# Designing a minibinder against a DUF2789 protein

How can a small helical protein grip a surface where charged and aromatic side chains lie close together? Covering a ring favors nonpolar contact, while covering a charge costs hydration unless a polar partner compensates. This site on a DUF2789 domain-containing protein poses both problems. All structures here are computed, and every reported effect rests on a prediction model's assessment of the interface, with nothing measured.

Target sequence: MSASATPIRTDEDGDIPRRGDDMEQTTTTINDLFAQLALDSDDESIEAFIASHPLPDDVKLIDADFWTPRQADFLKEQLHEDAEWAMVVDDLNVRLHKKPE

Starting binder, 84 residues: SEKERKLRKYIREFEELAEYLKKILKEYKKEKDKKIRKELKKILKENKEILHDISDKVLEVLDDDPKGRLEFYKKSFEVYKALQ

The two are predicted to dock like this:
């Protein structure tokens, strides 16, 4: 009774852990930020938001007057509590200060 | 305690509405009738706002609980991500 092991091709060992699979949340995107802020979160809506909300050089994103109180509260709290949100918010801040060429 | 019972109530409401909206989103993606799609999209939009209002109530109960607030933000993140 020899073991007739069927060779198993495992080139799709898709159980190699991705950062997201191993850690409930590995990458937070700007799309996720917009969804959290109750804004349309597709790439086109995000680009439209950025184009229509330029910030003056002396106004930080956190101090912008276009946030609702709920949005402002989330931003203030999560910048303190979650480094991944801080990185995404910093990216958005840079983009809101980018001058069109 | 009353605070704990209130918190569980709001979290249950949040989760139940989230599951309902996930089902509506699934129906929206399959629906071909233009009038029905428009109505489903309106339901999604209006109830996403309600979902955020419930989130505010949870966070109000958790006003003095930074750990609880962080845990709820992680839960709500998964929900809002799924509803994109």
């Amino acid at each position: 009774m020899s073991a007739s092991a069927t060779p198993i091709r495992t080139d799709e060992d898709g159980d190699i852990p991705r950062r997201g699979d191993d850690m409930e949340q590995t990458t937070t995107t700007i799309n996720d930020l917009f969804a959290q802020l109750a804004l349309d979160s597709d790439d086109e809506s995000i680009e439209a938001f950025i184009a229509s909300h330029p910030l003056p050089d002396d106004v930080k994103l956190i101090d912008a007057d276009f946030w609702t109180p709920r949005q402002a509260d989330f931003l203030k709290e999560q910048l303190h509590e979650d480094a991944e949100w801080a990185m995404v918010v910093d990216d958005l801040n840079v983009r809101l200060h980018k001058k069109p060429e | 305690s009353e605070k704990e019972r209130k918190l569980r109530k709001y979290i249950r409401e949040f989760e139940e509405l989230a599951e309902y909206l996930k089902k509506i989103l699934k129906e929206y993606k399959k629906e071909k009738d233009k009038k029905i799609r428009k109505e489903l999209k309106k339901i999604l939009k209006e109830n996403k706002e309600i979902l955020h209002d419930i989130s505010d109530k949870v966070l109000e109960v958790l006003d003095d609980d930074p750990k609880g607030r962080l845990e709820f933000y992680k839960k709500s993140f998964e929900v809002y991500k799924a509803l994109q």

Initially, the binder's helix 2 meets target A38 and R70. Helix 3 covers target A35, Q36, F74 and W85 and reaches the acidic D32, E77 and E81. Each variant applies its swaps to the binder, starting from the best design so far.

## 1. F77L

What happens when leucine replaces this helix 3 phenylalanine? The swap is predicted to impair binding severely and is dropped. Binder F77 rests against target D32 and W85, whereas the variant cannot be placed reliably. Leucine is also hydrophobic, so the missing feature may be the ring's size or flat face.

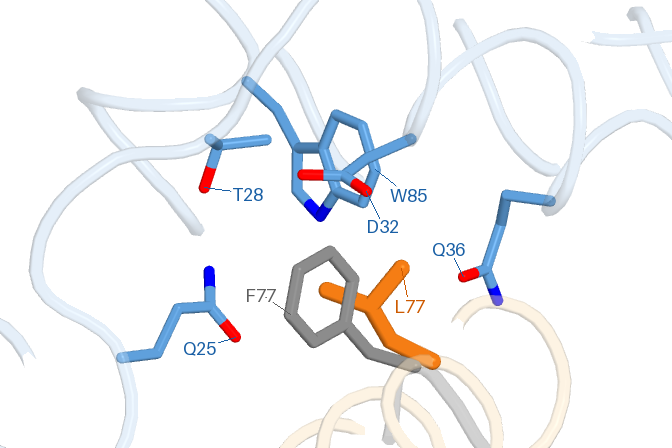
F77L is overlaid on the earlier pose near target D32 and W85, with the old side chain gray, the new one orange and target residues blue. These views use one predicted model apiece and draw its polar contacts as dashes; only those that persist from model to model count as bonds in the text.

## 2. H52Y

How does tyrosine fare in place of histidine on helix 2? The predicted effect is strongly negative, so histidine stays. Binder H52 lies against target A38 and R70, but with tyrosine no dependable binding arrangement emerges. The longer ring may fit this space poorly.

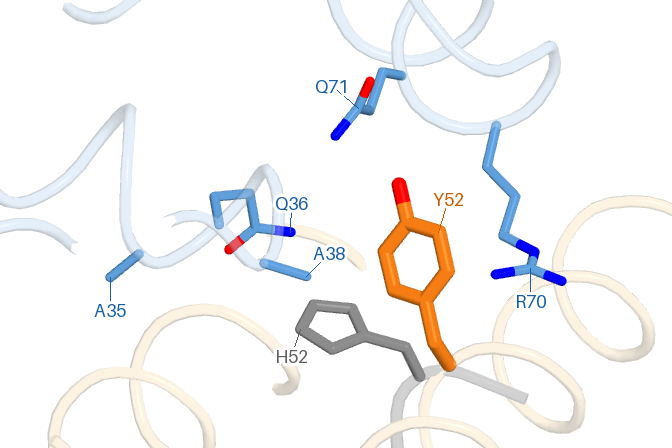
H52Y is shown with target A35, Q36, A38 and R70.

## 3. I11V/E49K

What follows from trimming a helix 1 side chain and reversing a helix 2 charge? The pair is predicted to improve binding, and both swaps are carried forward. Neither position touches the target consistently, before or after, so contacts do not explain the gain. A more positive binder might suit this acidic target, but neither swap is isolated.

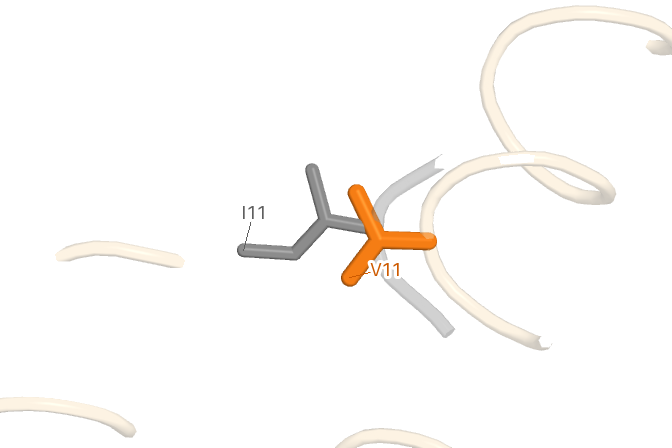
I11V is shown with no target residue close enough to draw.

## 4. K74L

What if a helix 3 lysine becomes leucine? This is expected to reduce affinity sharply and is discarded. Binder K74 has no steady target partner, yet the variant's placement becomes uncertain. Contacts offer no explanation, though losing a positive charge or exposing a nonpolar group could matter.

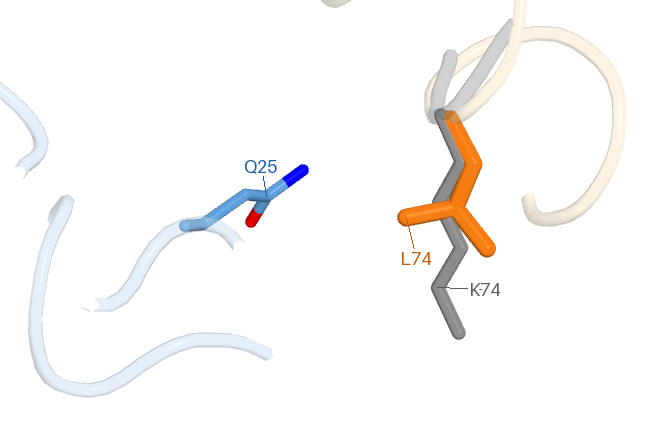
K74L is overlaid on the earlier pose near target Q25.

## 5. H52A

What does shrinking the histidine to alanine do? It is predicted to be highly deleterious, and histidine remains. In the best design so far, binder H52 hydrogen-bonds to the backbone of target A35 and touches Q36 and A38. Alanine yields no reliable complex. With both larger and smaller replacements disfavored, histidine's particular shape and polarity seem important.

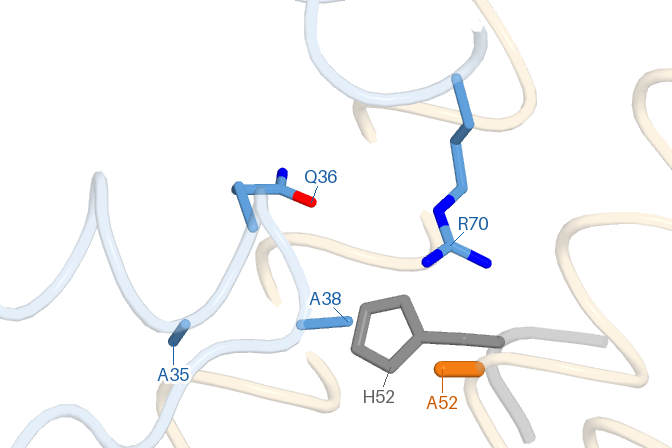
H52A is shown beside target A35, Q36, A38 and R70.

## 6. E60D/K81I

How does a shorter acid on helix 2 combine with isoleucine on helix 3? The variant is predicted to impair binding greatly and is set aside. Beforehand, binder E60 forms a salt bridge with target R70, and binder K81 with target D32. Afterward, the docking is uncertain. Isoleucine cannot pair with a carboxylate, although this variant alone cannot assign the loss to either swap.

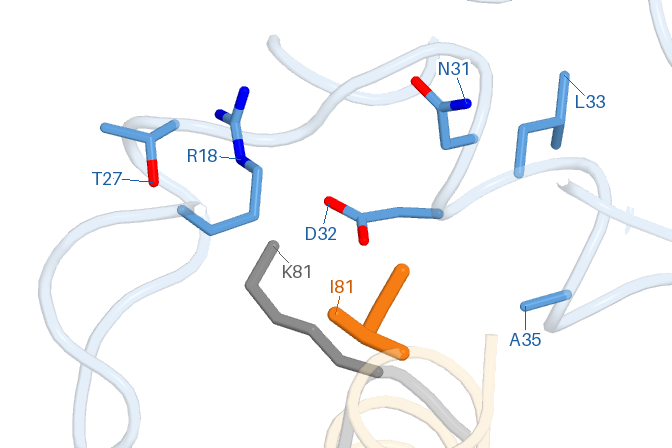
K81I is overlaid on the earlier pose near target T27, N31 and D32.

## 7. E60D/Y80D

What if positions 60 and 80 both become aspartate? The predicted effect is negative, and the pair is not kept. Binder Y80 covers target A35 and Q36, but the variant docks differently, with its D80 just grazing target T68 and R70. Binder position 60 loses its salt bridge. Replacing a broad ring with an acid near target D32 plausibly disfavors the original arrangement.

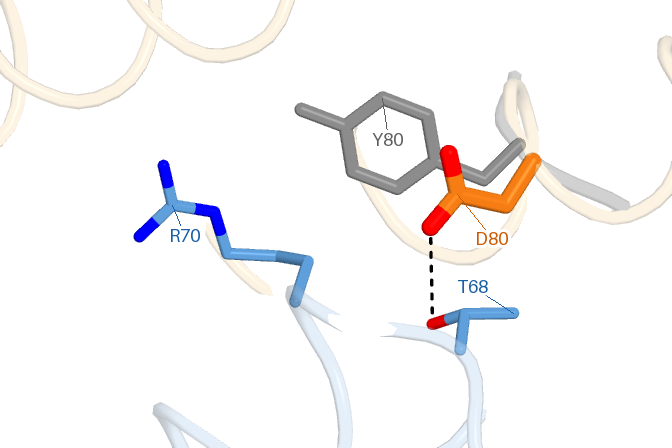
Y80D is shown near target T68 and R70, with the old binder overlaid on the new pose.

## 8. D56Q/Q84T

What comes of neutralizing a helix 2 acid and shortening the last residue? Affinity is expected to fall steeply, so neither swap stays. Binder D56 pairs with target R70, while binder Q84 touches target N31 and A35 and hydrogen-bonds to D32. The variant has no trustworthy placement. Lost charge, lost reach or both could be responsible.

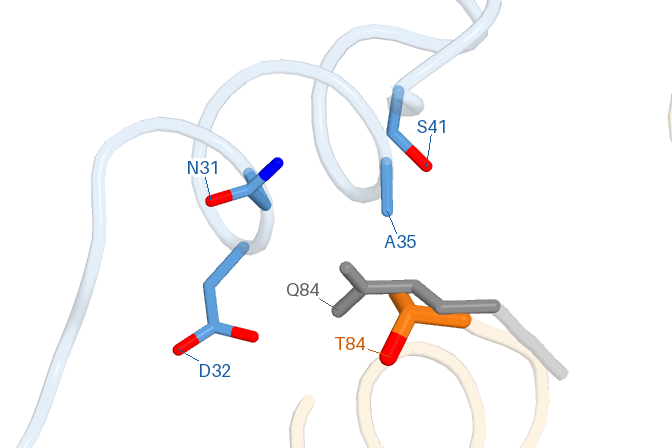
Q84T is overlaid on the earlier pose near target N31, D32 and A35.

## 9. F77W

How does a larger ring fare at position 77? Tryptophan is predicted to be strongly deleterious and is rejected. The fit of binder F77 against target D32 and W85 gives way to an uncertain complex. Together with the leucine result, this suggests a shape requirement that neither hydrophobicity nor aromaticity alone satisfies.

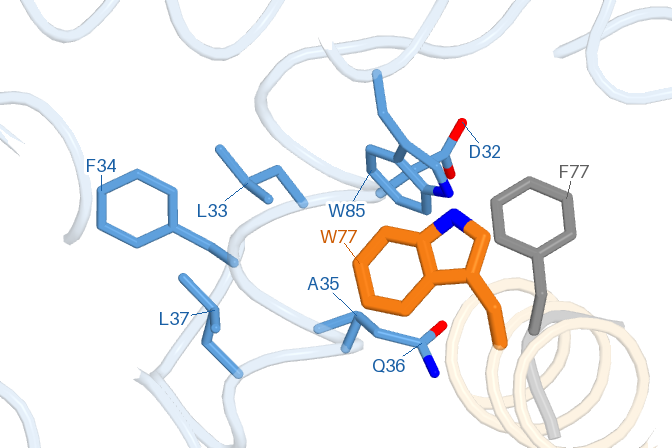
F77W is overlaid on the earlier pose near target D32, Q36 and W85.

## 10. K26I/F77L

What happens when leucine at 77 accompanies isoleucine on helix 1? The pair is expected to reduce affinity and is dropped. Binder L77 still touches target D32 and W85, perhaps less snugly than phenylalanine, and position 26 has no regular contact either way. The loss is milder than in variant 1, but the background now includes I11V/E49K, so K26I cannot be credited.

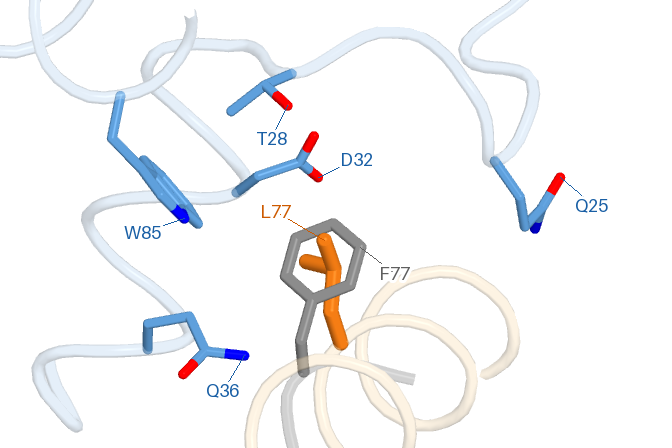
F77L is shown with target T28, D32, Q36 and W85.

## 11. E60D

What does the shorter acid do by itself? It is predicted to improve binding and joins the best design so far. Both acids form a salt bridge with target R70, so the contact alone does not explain the gain. Aspartate may give up less flexibility on pairing. The losses in variants 6 and 7 now point toward K81I and Y80D, at least in combination with E60D.

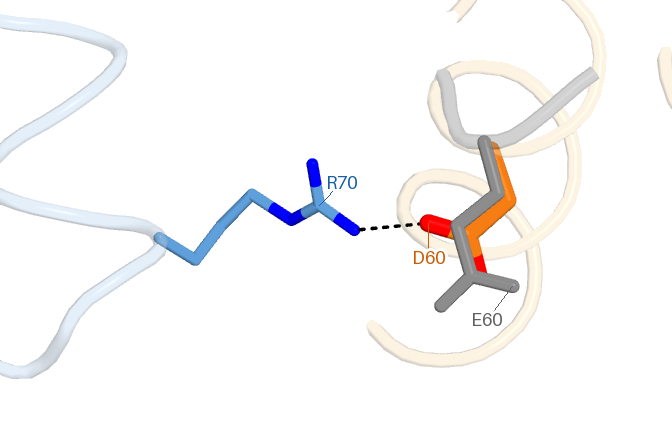
E60D is shown beside target R70.

## 12. Y73R/F77Y

What if two aromatic positions on helix 3 become more polar? The predicted effect is negative, and both swaps are discarded. Binder Y73 contacts target F74, E77 and Q78, while binder F77 meets target T28, D32 and W85. The variant shifts elsewhere, its R73 pairing with target D90 and its Y77 hydrogen-bonding to target E84. These new polar contacts apparently do not compensate for the original fit.

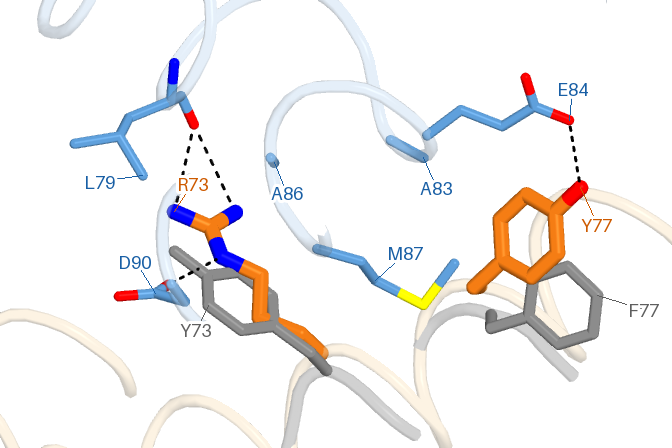
Y73R/F77Y is shown near target L79, E84, M87 and D90, with the old binder overlaid on the new pose.

## 13. E19K/L70K

What do new lysines on helices 1 and 3 bring? They are expected to enhance affinity, and both are retained. Binder L70 only brushes target Q78 and E81, whereas lysine forms a salt bridge with E81. Meanwhile, binder Y73 loses its contacts with target E77, and binder D56 its packing against target R70. The new bridge may outweigh these losses, though E19K could also help through overall charge despite lacking a steady contact.

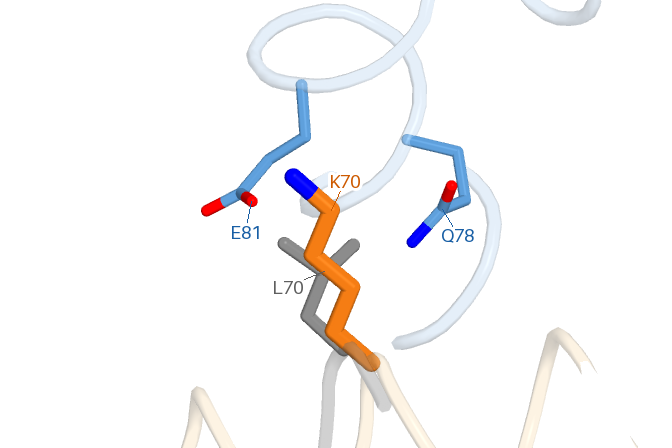
L70K is shown with target Q78 and E81.

## 14. Y73R

How does arginine at 73 behave alone? It is predicted to impair binding, so tyrosine stays. Arginine preserves the contact with target F74, touches Q78 and forms a salt bridge with E77. Contacts around target R70 also change: binder D53 gains a bridge, but D60 loses one, L59 loses contact and D56 trades a backbone hydrogen bond for packing. The local gain may come at the expense of helix 2.

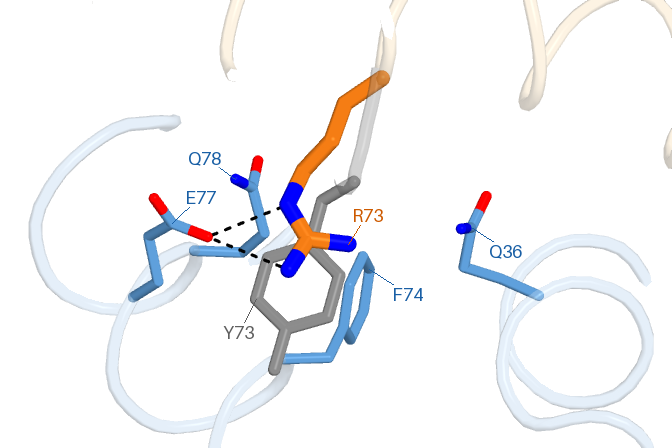
Y73R is shown with target F74, E77 and Q78.

## 15. K70H/Q84L

What results from histidine at 70 and leucine at the chain's end? The pair is predicted to be roughly neutral and is not adopted. Binder H70 touches target E81 without the salt bridge and hydrogen-bonds to Q78. Binder L84 lies against target N31 and D32 but lacks glutamine's hydrogen bond. Both swaps may be tolerated, or their effects may cancel.

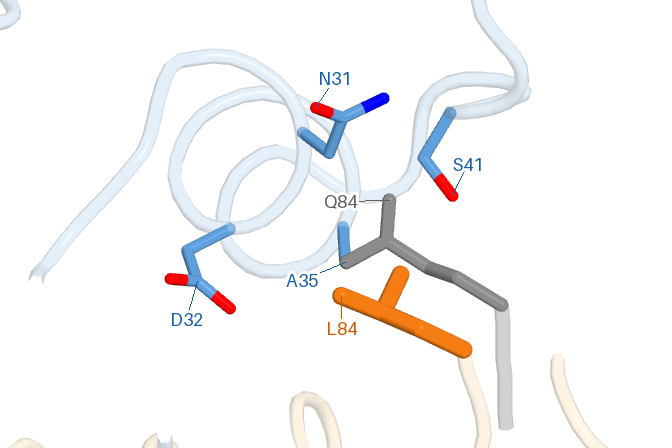
Q84L is shown with target N31, D32, A35 and S41.

## 16. R69E/S76V

What if helix 3 has a charge reversed and a hydroxyl removed? The predicted effect is strongly negative, and the variant is dropped. Binder R69 pairs with target E77, and binder S76 hydrogen-bonds to target Q36. The swapped binder cannot be docked with confidence. Glutamate could repel the target acid, and valine's side chain cannot hydrogen-bond, so either may contribute.

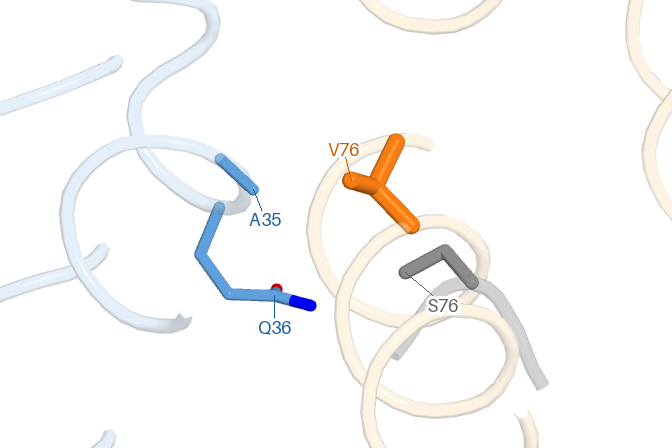
S76V is shown beside target A35 and Q36.

## 17. L59M/Y80T

How do methionine on helix 2 and threonine on helix 3 fare? They are predicted to be deleterious together and are not kept. Binder M59 loses leucine's contact with target R70. Binder T80 hydrogen-bonds to target Q36 instead of covering A35 and Q36. Further hydrogen bonds appear, from binder Y73 to target E77 and binder Q84 to target S41, but they seemingly cannot repay the lost packing.

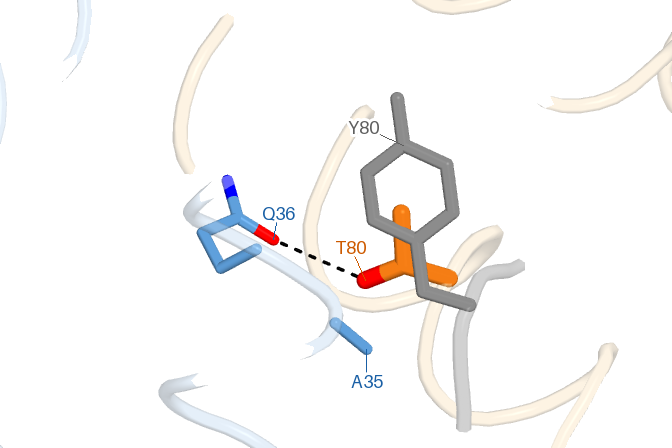
Y80T is shown beside target A35 and Q36.

## 18. H52K/R69A

What happens when helix 2 gains a lysine and helix 3 loses an arginine? The pair is expected to reduce affinity greatly and is discarded. Binder H52 touches target A38 and binder R69 pairs with target E77, while the variant has no reliable placement. The result fits the earlier sensitivity of position 52, although the missing arginine could also matter.

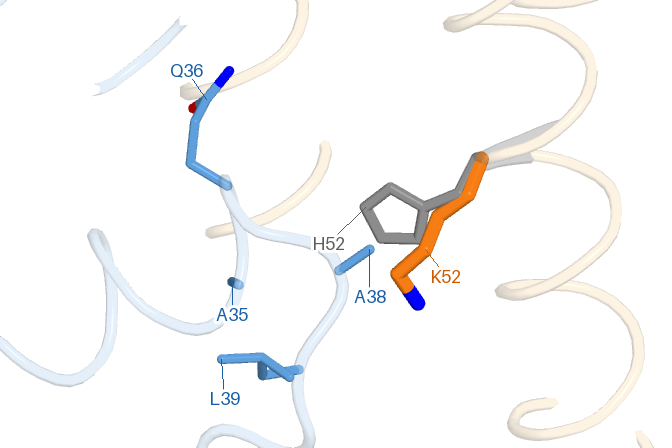
H52K is overlaid on the earlier pose near target A35, Q36, A38 and L39.

## What this target wants from a binder

The best design overall is variant 13, carrying I11V/E19K/E49K/E60D/L70K. It is predicted to bind far better than the start, with a confidently modelled interface.

Final sequence: SEKERKLRKYVREFEELAKYLKKILKEYKKEKDKKIRKELKKILKENKKILHDISDKVLDVLDDDPKGRKEFYKKSFEVYKALQ

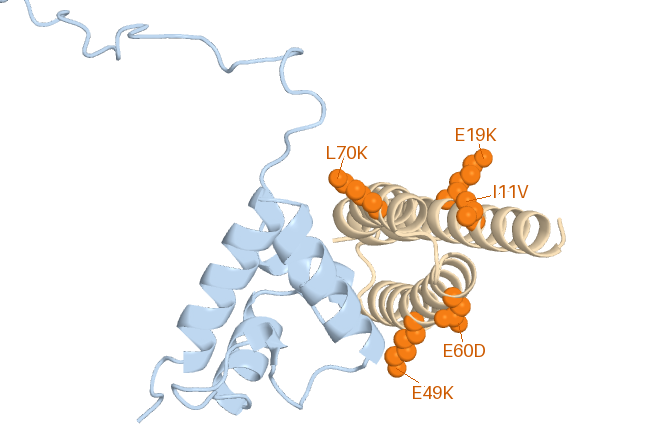
The final complex shows the target in pale blue and the binder in pale orange, with side chains that differ from the start as orange spheres.

The predictions favor a row of rings on binder helix 3: Y73 against target F74, F77 against target D32 and W85, and Y80 over target A35 and Q36. On helix 2, they favor H52 beside target A38. Positions 52 and 77 look especially selective, with both smaller and larger replacements disfavored.

Around these rings, the predictions favor complementary charges. Binder D56 and D60 pair with target R70, with binder L59 alongside. Binder K45, R69, K70 and K81 meet target D40, E77, E81 and D32, respectively. Binder S76 and Q84 add hydrogen bonds to target Q36 and D32. Most of these positions are not tested singly, and 70 and 84 appear to allow some latitude.

The predictions argue against resizing the rings, trading them for extra polar contacts, or stripping the partners of target D32, R70 and E77. They also favor keeping binder K74, a reminder that a residue without a steady contact is not necessarily free to change.